A helical glutamate stands out on the monooxygenase YcnE from Methanimicrococcus, meeting an arginine, a tyrosine, a phenylalanine and a tryptophan of the starting nanobody. All structures and binding changes here are computed rather than measured.

Target: MLIVNAVIKIKPGTEKEFLEKVQPLITASRKDEGCLSYALFKSTEEENSFMMIEQWENPEMLEKHSQQPHYLKFGEDAGPLMAAELSIQAYPVAD

Starting binder: DVQLVESGGGLVQAGGSLRLSCAASGFTVSDYLMYWGRQAPGKGREWVSFISAGEGDPAYASSVKGRFTISRDNAKNTLYLQMNNLKPEDTALYYCAKADGNGILLSFSWGQGTQVTVSS

Structure prediction before any mutation:
């Protein structure tokens, strides 16, 4: 099992649009093969900062997810809203 | 500019050992999630082992746990897979992969692979 923490930083004033664009991604991603969880969290301390916390069976499933139409669509829709490049950390879970 | 070149595959008898190498260029292996996958004839791809960025915490598929060891050499910018007590079911094309959080989306890069054939 793989845990993924994706930090998302958006431009000031774009939160409403971001949340609208990210919802289809979340809904579809939860149905992707090997997705064990997929949830967006908002920082309580840093404005315009979010984390997508994901769990995947293995790296192959995460790779397949990255090629899905809903994932690519999100990249197109959210790109203009981003204040920084995506920051991703991924970790194994010990059995 | 990102390249992953696997080597070290070959024909080996059951019970034998091989060490696979994944030479990386265009990036630093310790900065990324790296993994080994394999694809046997007539089967889908399956993950074998991965190693996290930074501290380098490893994980293994249940079928290889205790027999295979993932490691990296940061000075050579190279990922390794030590395969011990090989079995015929380990026969596959082995490839390394890099998970990249570059830009807006997560992406993956992977090499051409190296063939491992285990004879009984």
């Amino acid at each position: 099992m793989l845990i993924v923490n994706a930090v998302i930083k958006i431009k000031p004033g774009t939160e409403k649009e971001f949340l609208e664009k990210v919802q289809p991604l979340i809904t579809a991603s939860r149905k992707d093969e090997g997705c064990l969880s997929y949830a967006l969290f908002k920082s309580t301390e840093e404005e315009n900062s979010f984390m997508m916390i994901e769990q995947w069976e293995n790296p192959e499933m995460l790779e397949k997810h990255s090629q899905q139409p809903h994932y690519l669509k999100f990249g197109e829709d959210a790109g203009p809203l981003m204040a920084a490049e995506l920051s991703i950390q991924a970790y194994p879970v010990a059995d | 500019d990102v390249q992953l070149v696997e080597s070290g595959g070959g024909l080996v008898q059951a019970g034998g050992s091989l060490r696979l190498s994944c030479a990386a260029s265009g990036f630093t292996v310790s900065d990324y999630l790296m993994y080994w996958g394999r694809q046997a004839p007539g089967k889908g791809r399956e993950w074998v082992s991965f190693i996290s960025a930074g501290e380098g915490d490893p994980a293994y598929a249940s079928s290889v746990k205790g027999r295979f060891t993932i490691s990296r050499d940061n000075a050579k910018n190279t990922l390794y897979l030590q395969m011990n007590n090989l079995k015929p079911e380990d026969t596959a094309l082995y490839y390394c992969a890099k998970a990249d959080g570059n830009g807006i989306l997560l992406s993956f890069s992977w090499g051409q692979g190296t063939q491992v054939t285990v004879s009984s």

Numbering runs sequentially along each chain, with no antibody scheme. Each step edits the baseline, the best design so far, and every swap is in the binder.

## Step 1: F108W

Q: Does F108W gain or lose predicted affinity relative to the baseline?

A: Neither. In CDR3, tryptophan keeps phenylalanine's contacts with target Leu62 and Glu63 but loses Ser66. Either ring seems to cover this helix adequately, and the binder retains Phe108.

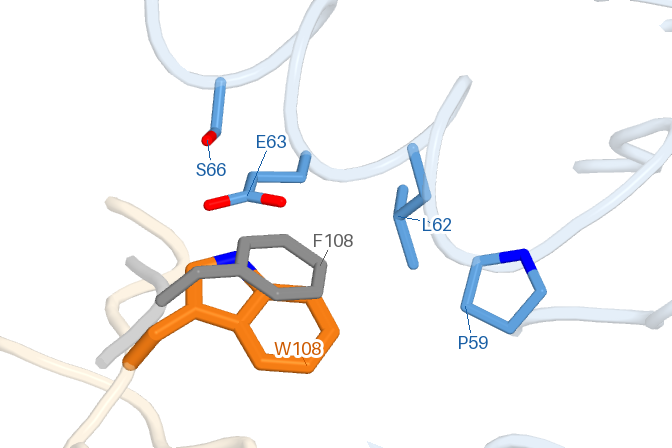
F108W beside target Leu62, Glu63 and Ser66, with the old side chain gray, the new one orange and target residues blue. In every panel, a dashed line is a polar contact in that particular model; the text follows the consensus of the predictions, so the two can differ.

## Step 2: Y35M

Q: Does Y35M tend to improve or spoil modelled binding?

A: It seems to do neither, so the baseline stands. Methionine preserves this CDR1 position's contact with target Pro59 but gives up tyrosine's hydrogen bond to Glu63, suggesting that the bond is dispensable.

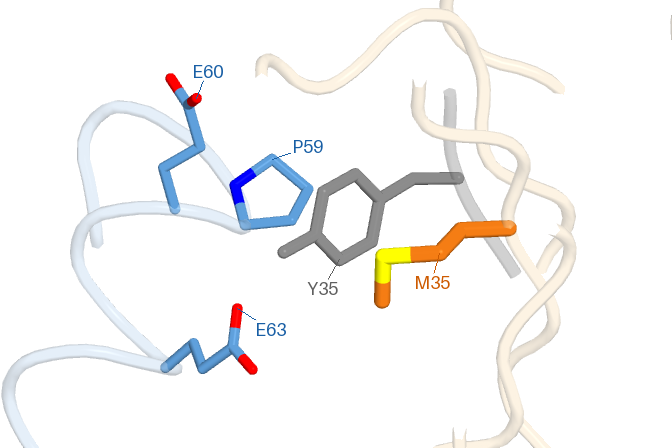
Y35M near target Pro59, Glu60 and Glu63.

## Step 3: F108V

Q: With F108V, is the predicted binder stronger or weaker?

A: Weaker, and the swap is dropped. Valine touches target Glu63 but, unlike phenylalanine, misses Leu62 and Ser66. Since tryptophan is tolerated, reaching target Leu62 probably matters.

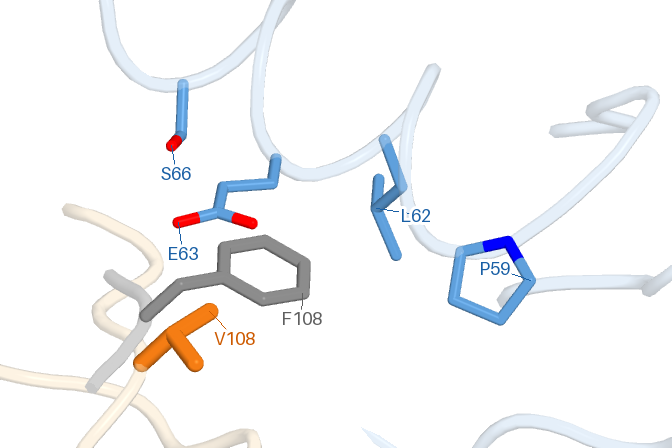
F108V beside target Leu62, Glu63 and Ser66.

## Step 4: I104H

Q: Does I104H improve complementarity at the interface?

A: No, predicted binding is about unchanged. This CDR3 isoleucine rests against target Gly79. Histidine adds Gly75 and Met82, with a hydrogen bond to the Gly75 backbone. The cost of burying a polar ring may cancel those gains. Isoleucine stays.

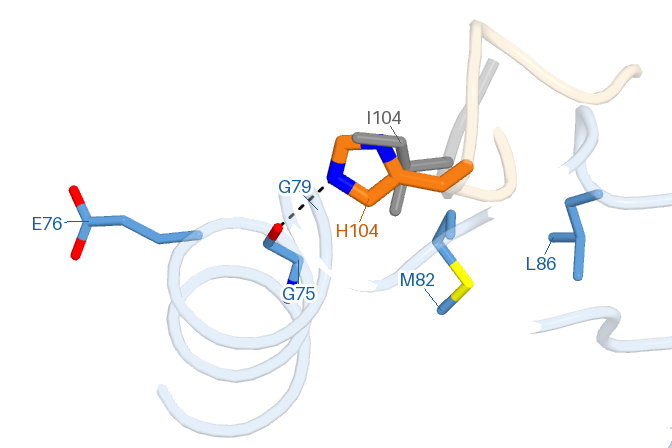
I104H among target Gly75, Gly79 and Met82.

## Step 5: L33F

Q: What happens to binding when L33F is introduced?

A: Predicted binding increases, making this the baseline. Both side chains reach from CDR1 to target Ala90. Elsewhere, binder Asp31 gains a backbone hydrogen bond to target Gln89, and binder Ile104 reaches target Phe74 and Gly75, while contacts with target Leu72 and Ser66 lapse. The ring may fill the space beside the small alanine better.

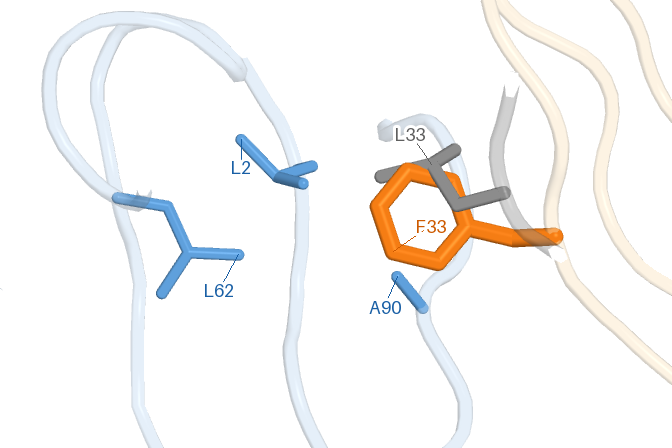
L33F with target Leu2, Leu62 and Ala90.

## Step 6: D31Y/S52V

Q: How does D31Y/S52V stack up against the baseline?

A: Behind it in predicted binding, so neither swap is kept. In CDR1, Tyr31 loses aspartate's backbone bond to target Gln89 and finds no steady partner. In CDR2, Val52 adds target Ala90 to serine's contact with Tyr91, but neighboring binder residues lose contacts along that strand. Crowding is plausible, though neither swap can be blamed alone.

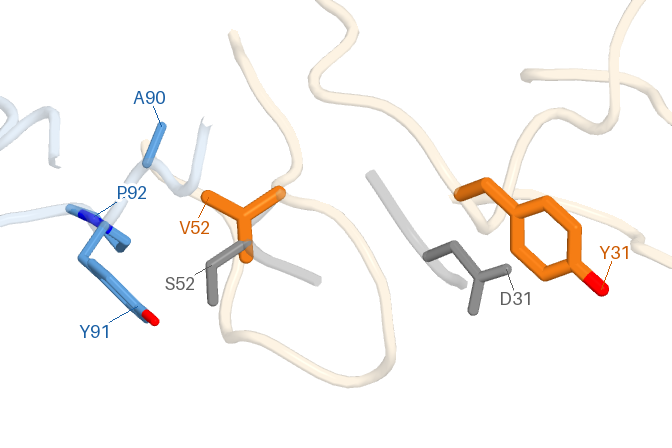
D31Y/S52V with target Ala90, Tyr91 and Pro92.

## Step 7: G103L

Q: Does the G103L variant gain or lose affinity?

A: It loses predicted affinity, so glycine stays. Leucine keeps the backbone pairing between CDR3 and target Leu86 but loses glycine's backbone hydrogen bond to Glu85. A side chain may strain the loop here.

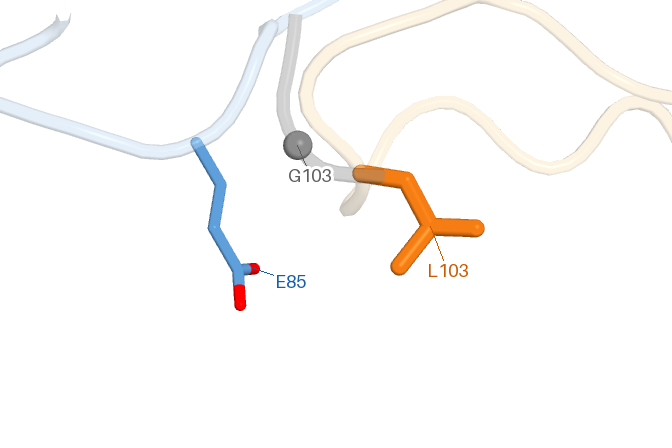
G103L beside target Glu85.

## Step 8: F33I

Q: Is F33I expected to improve or spoil binding?

A: It tends to spoil it in the model, and phenylalanine remains. Isoleucine still touches target Ala90, but hydrogen bonds elsewhere to target Gln89 and Glu63 vanish. With leucine also ranking lower, the position appears to prefer an aromatic ring.

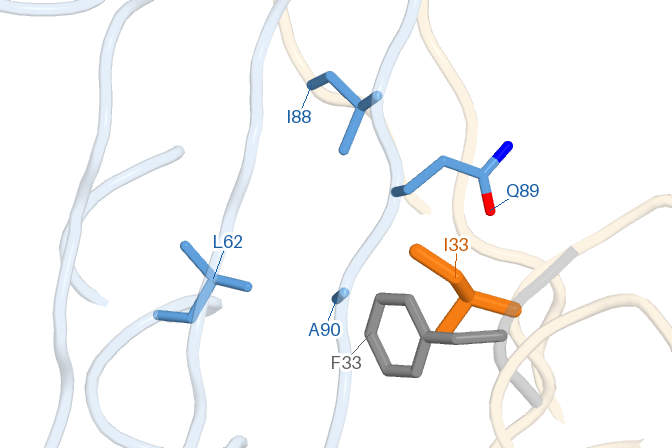
F33I near target Leu62, Ile88, Gln89 and Ala90.

## Step 9: P58K

Q: Would P58K make a stronger or weaker binder?

A: Neither; predicted binding is comparable, and the baseline holds. Proline and lysine alike only graze target Pro92, so this CDR2 position probably contributes little.

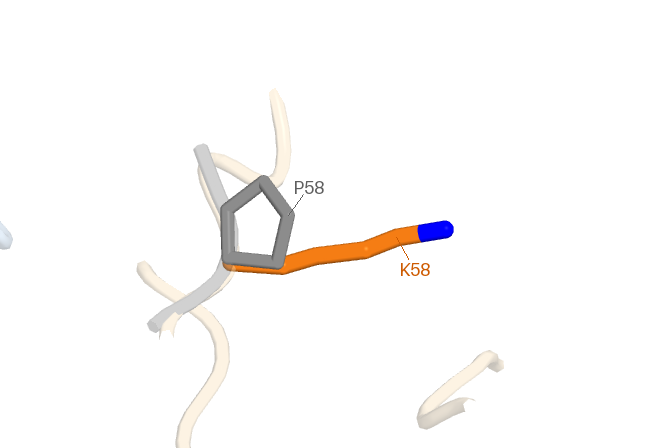
P58K, with no target residue near enough to draw.

## Step 10: G101V

Q: Does G101V improve the fit to the target?

A: Yes, computed binding improves, and the swap joins the baseline. Glycine in CDR3 merely brushes target Glu85, Leu86 and Ile88, whereas valine settles against the first two, probably filling empty space. Binder Phe33 also gains target Leu62, Ile88 and Gln89.

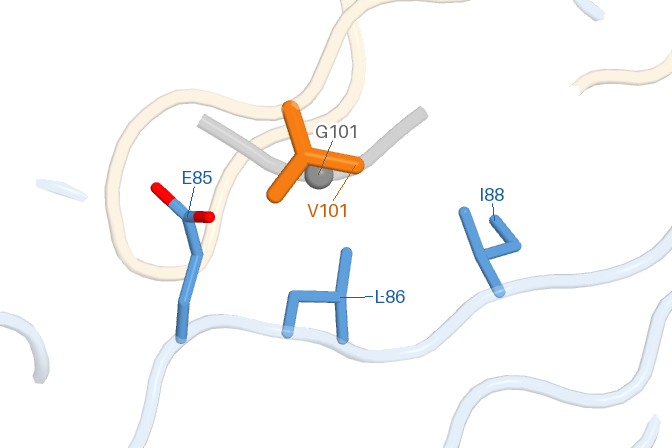
G101V beside target Glu85, Leu86 and Ile88.

## Step 11: F33L/G103L

Q: What does introducing F33L/G103L do to binding?

A: Predicted binding decreases sharply, and both swaps are dropped. Binder Leu33 keeps target Ala90 but loses the ring's contacts with Leu62, Ile88 and Gln89. Binder Leu103 still pairs with target Leu86, and even adds a Gly79 contact and a backbone bond to Glu85. Each leucine has already ranked lower separately, so their costs probably combine.

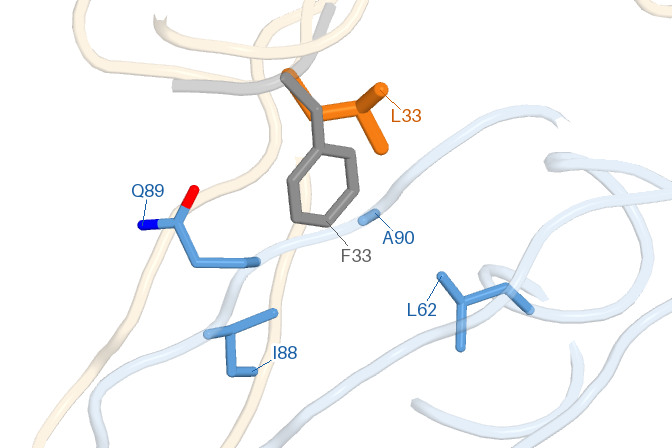
F33L with target Leu62, Ile88, Gln89 and Ala90.

## Step 12: G103E

Q: Where does G103E stand against the baseline?

A: Behind it in modelled binding, so glycine remains. The backbone bond to target Leu86 survives, but binder Phe33 trades target Leu62, Ile88 and Gln89 for Leu2 and Pro59. Repulsion from target Glu85 is possible, but lost glycine flexibility would also explain the result with leucine.

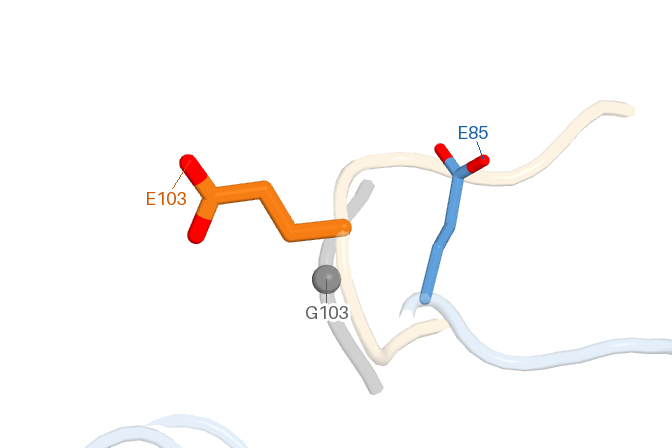
G103E beside target Glu85.

## Step 13: S52F

Q: Is affinity gained or lost with S52F?

A: Much predicted affinity is lost, and serine stays. Phenylalanine spreads beyond target Tyr91 to Ala90 and Pro92, while binder Phe33 shifts its contacts as in step 12. Despite touching more, the bulky ring may wedge the surfaces apart.

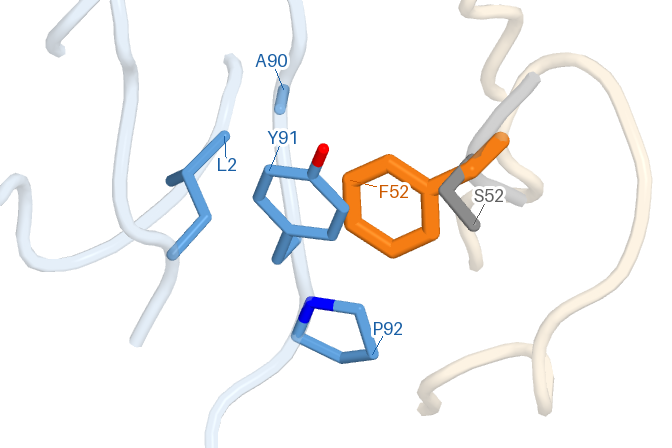
S52F near target Ala90, Tyr91 and Pro92.

## Step 14: S107E

Q: Does S107E tend to help or harm binding?

A: It tends to harm predicted binding and is dropped. This CDR3 serine skims target Ser66, while glutamate has no lasting partner. Binder Phe33 and Phe50 lose some contacts with the target strand, but the local contacts do not explain why.

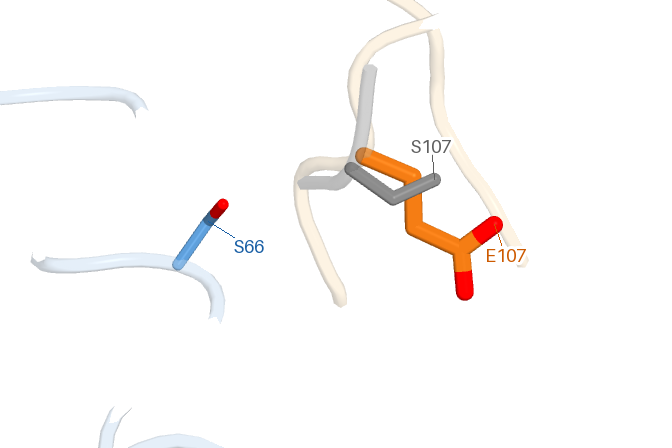
S107E near target Ser66.

## Step 15: S52F/G103K

Q: Would you call S52F/G103K a stronger or weaker binder?

A: Far weaker, by prediction, so the baseline stands. Binder Phe52 again spans target Ala90 to Pro92, and binder Lys103 keeps glycine's backbone bond to target Leu86. S52F alone causes a large drop, leaving lysine's share unknown.

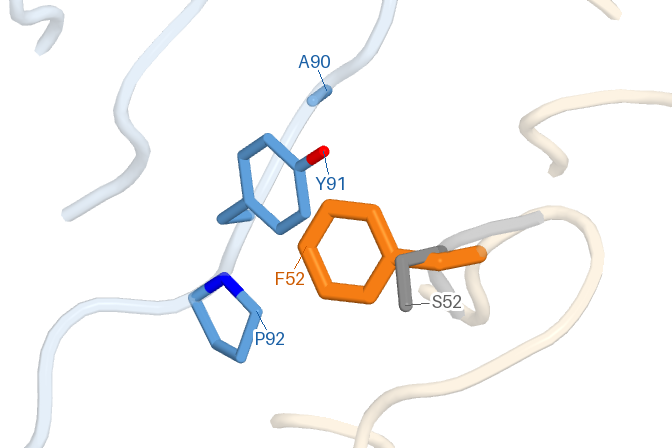
S52F with target Ala90, Tyr91 and Pro92.

## Step 16: Y35F/A99L

Q: Does Y35F/A99L improve complementarity?

A: Yes, predicted binding improves, and both swaps are kept. Without the hydroxyl, binder Phe35 loses the hydrogen bond to target Glu63 but lies against Glu60 as well as Pro59. In CDR3, Leu99 reaches target Ile88, where alanine had no steady contact. Added nonpolar packing may be responsible, but neither swap is tested alone.

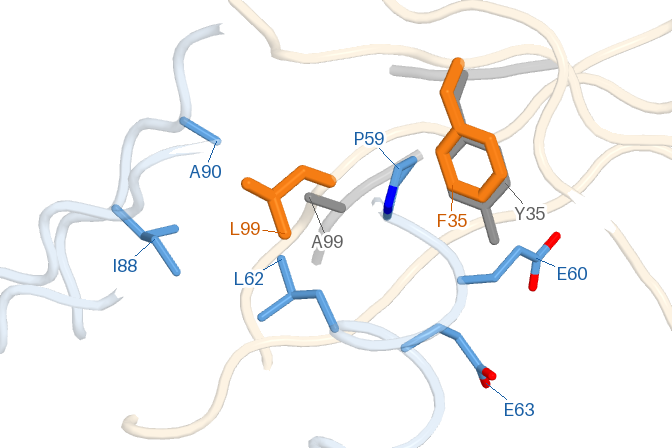
Y35F/A99L with target Pro59, Glu60, Glu63 and Ile88.

## What the target wants

The best design carries L33F/Y35F/A99L/G101V. Its predicted binding is far better than the start's, and its interface is modelled with confidence.

Final binder: DVQLVESGGGLVQAGGSLRLSCAASGFTVSDYFMFWGRQAPGKGREWVSFISAGEGDPAYASSVKGRFTISRDNAKNTLYLQMNNLKPEDTALYYCAKLDVNGILLSFSWGQGTQVTVSS

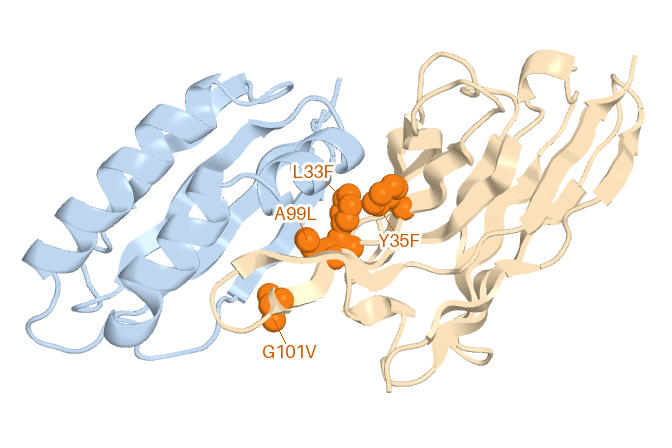
The final complex, with the target pale blue, the binder pale orange and side chains changed from the start as orange spheres.

The predictions favor hydrophobic coverage. On the binder, that means aromatic Phe33 against target Ala90, compact Val101 against target Glu85 and Leu86, and a ring at position 108 reaching target Leu62. Binder Phe35 and Leu99 are favored as a pair.

Other contacts persist without being tested by swaps. Binder Arg45 forms salt bridges with target Glu60 and Glu63, binder Trp47 and Phe50 cover target Pro59, and binder Leu105 and Leu106 meet target Tyr71.

The predictions also favor keeping binder Ser52 small and retaining Gly103, whose backbone pairs with target Leu86. In the binder, they argue against bulk at 52, side chains at 103, smaller aliphatic residues at 33 or 108, and glutamate at 107.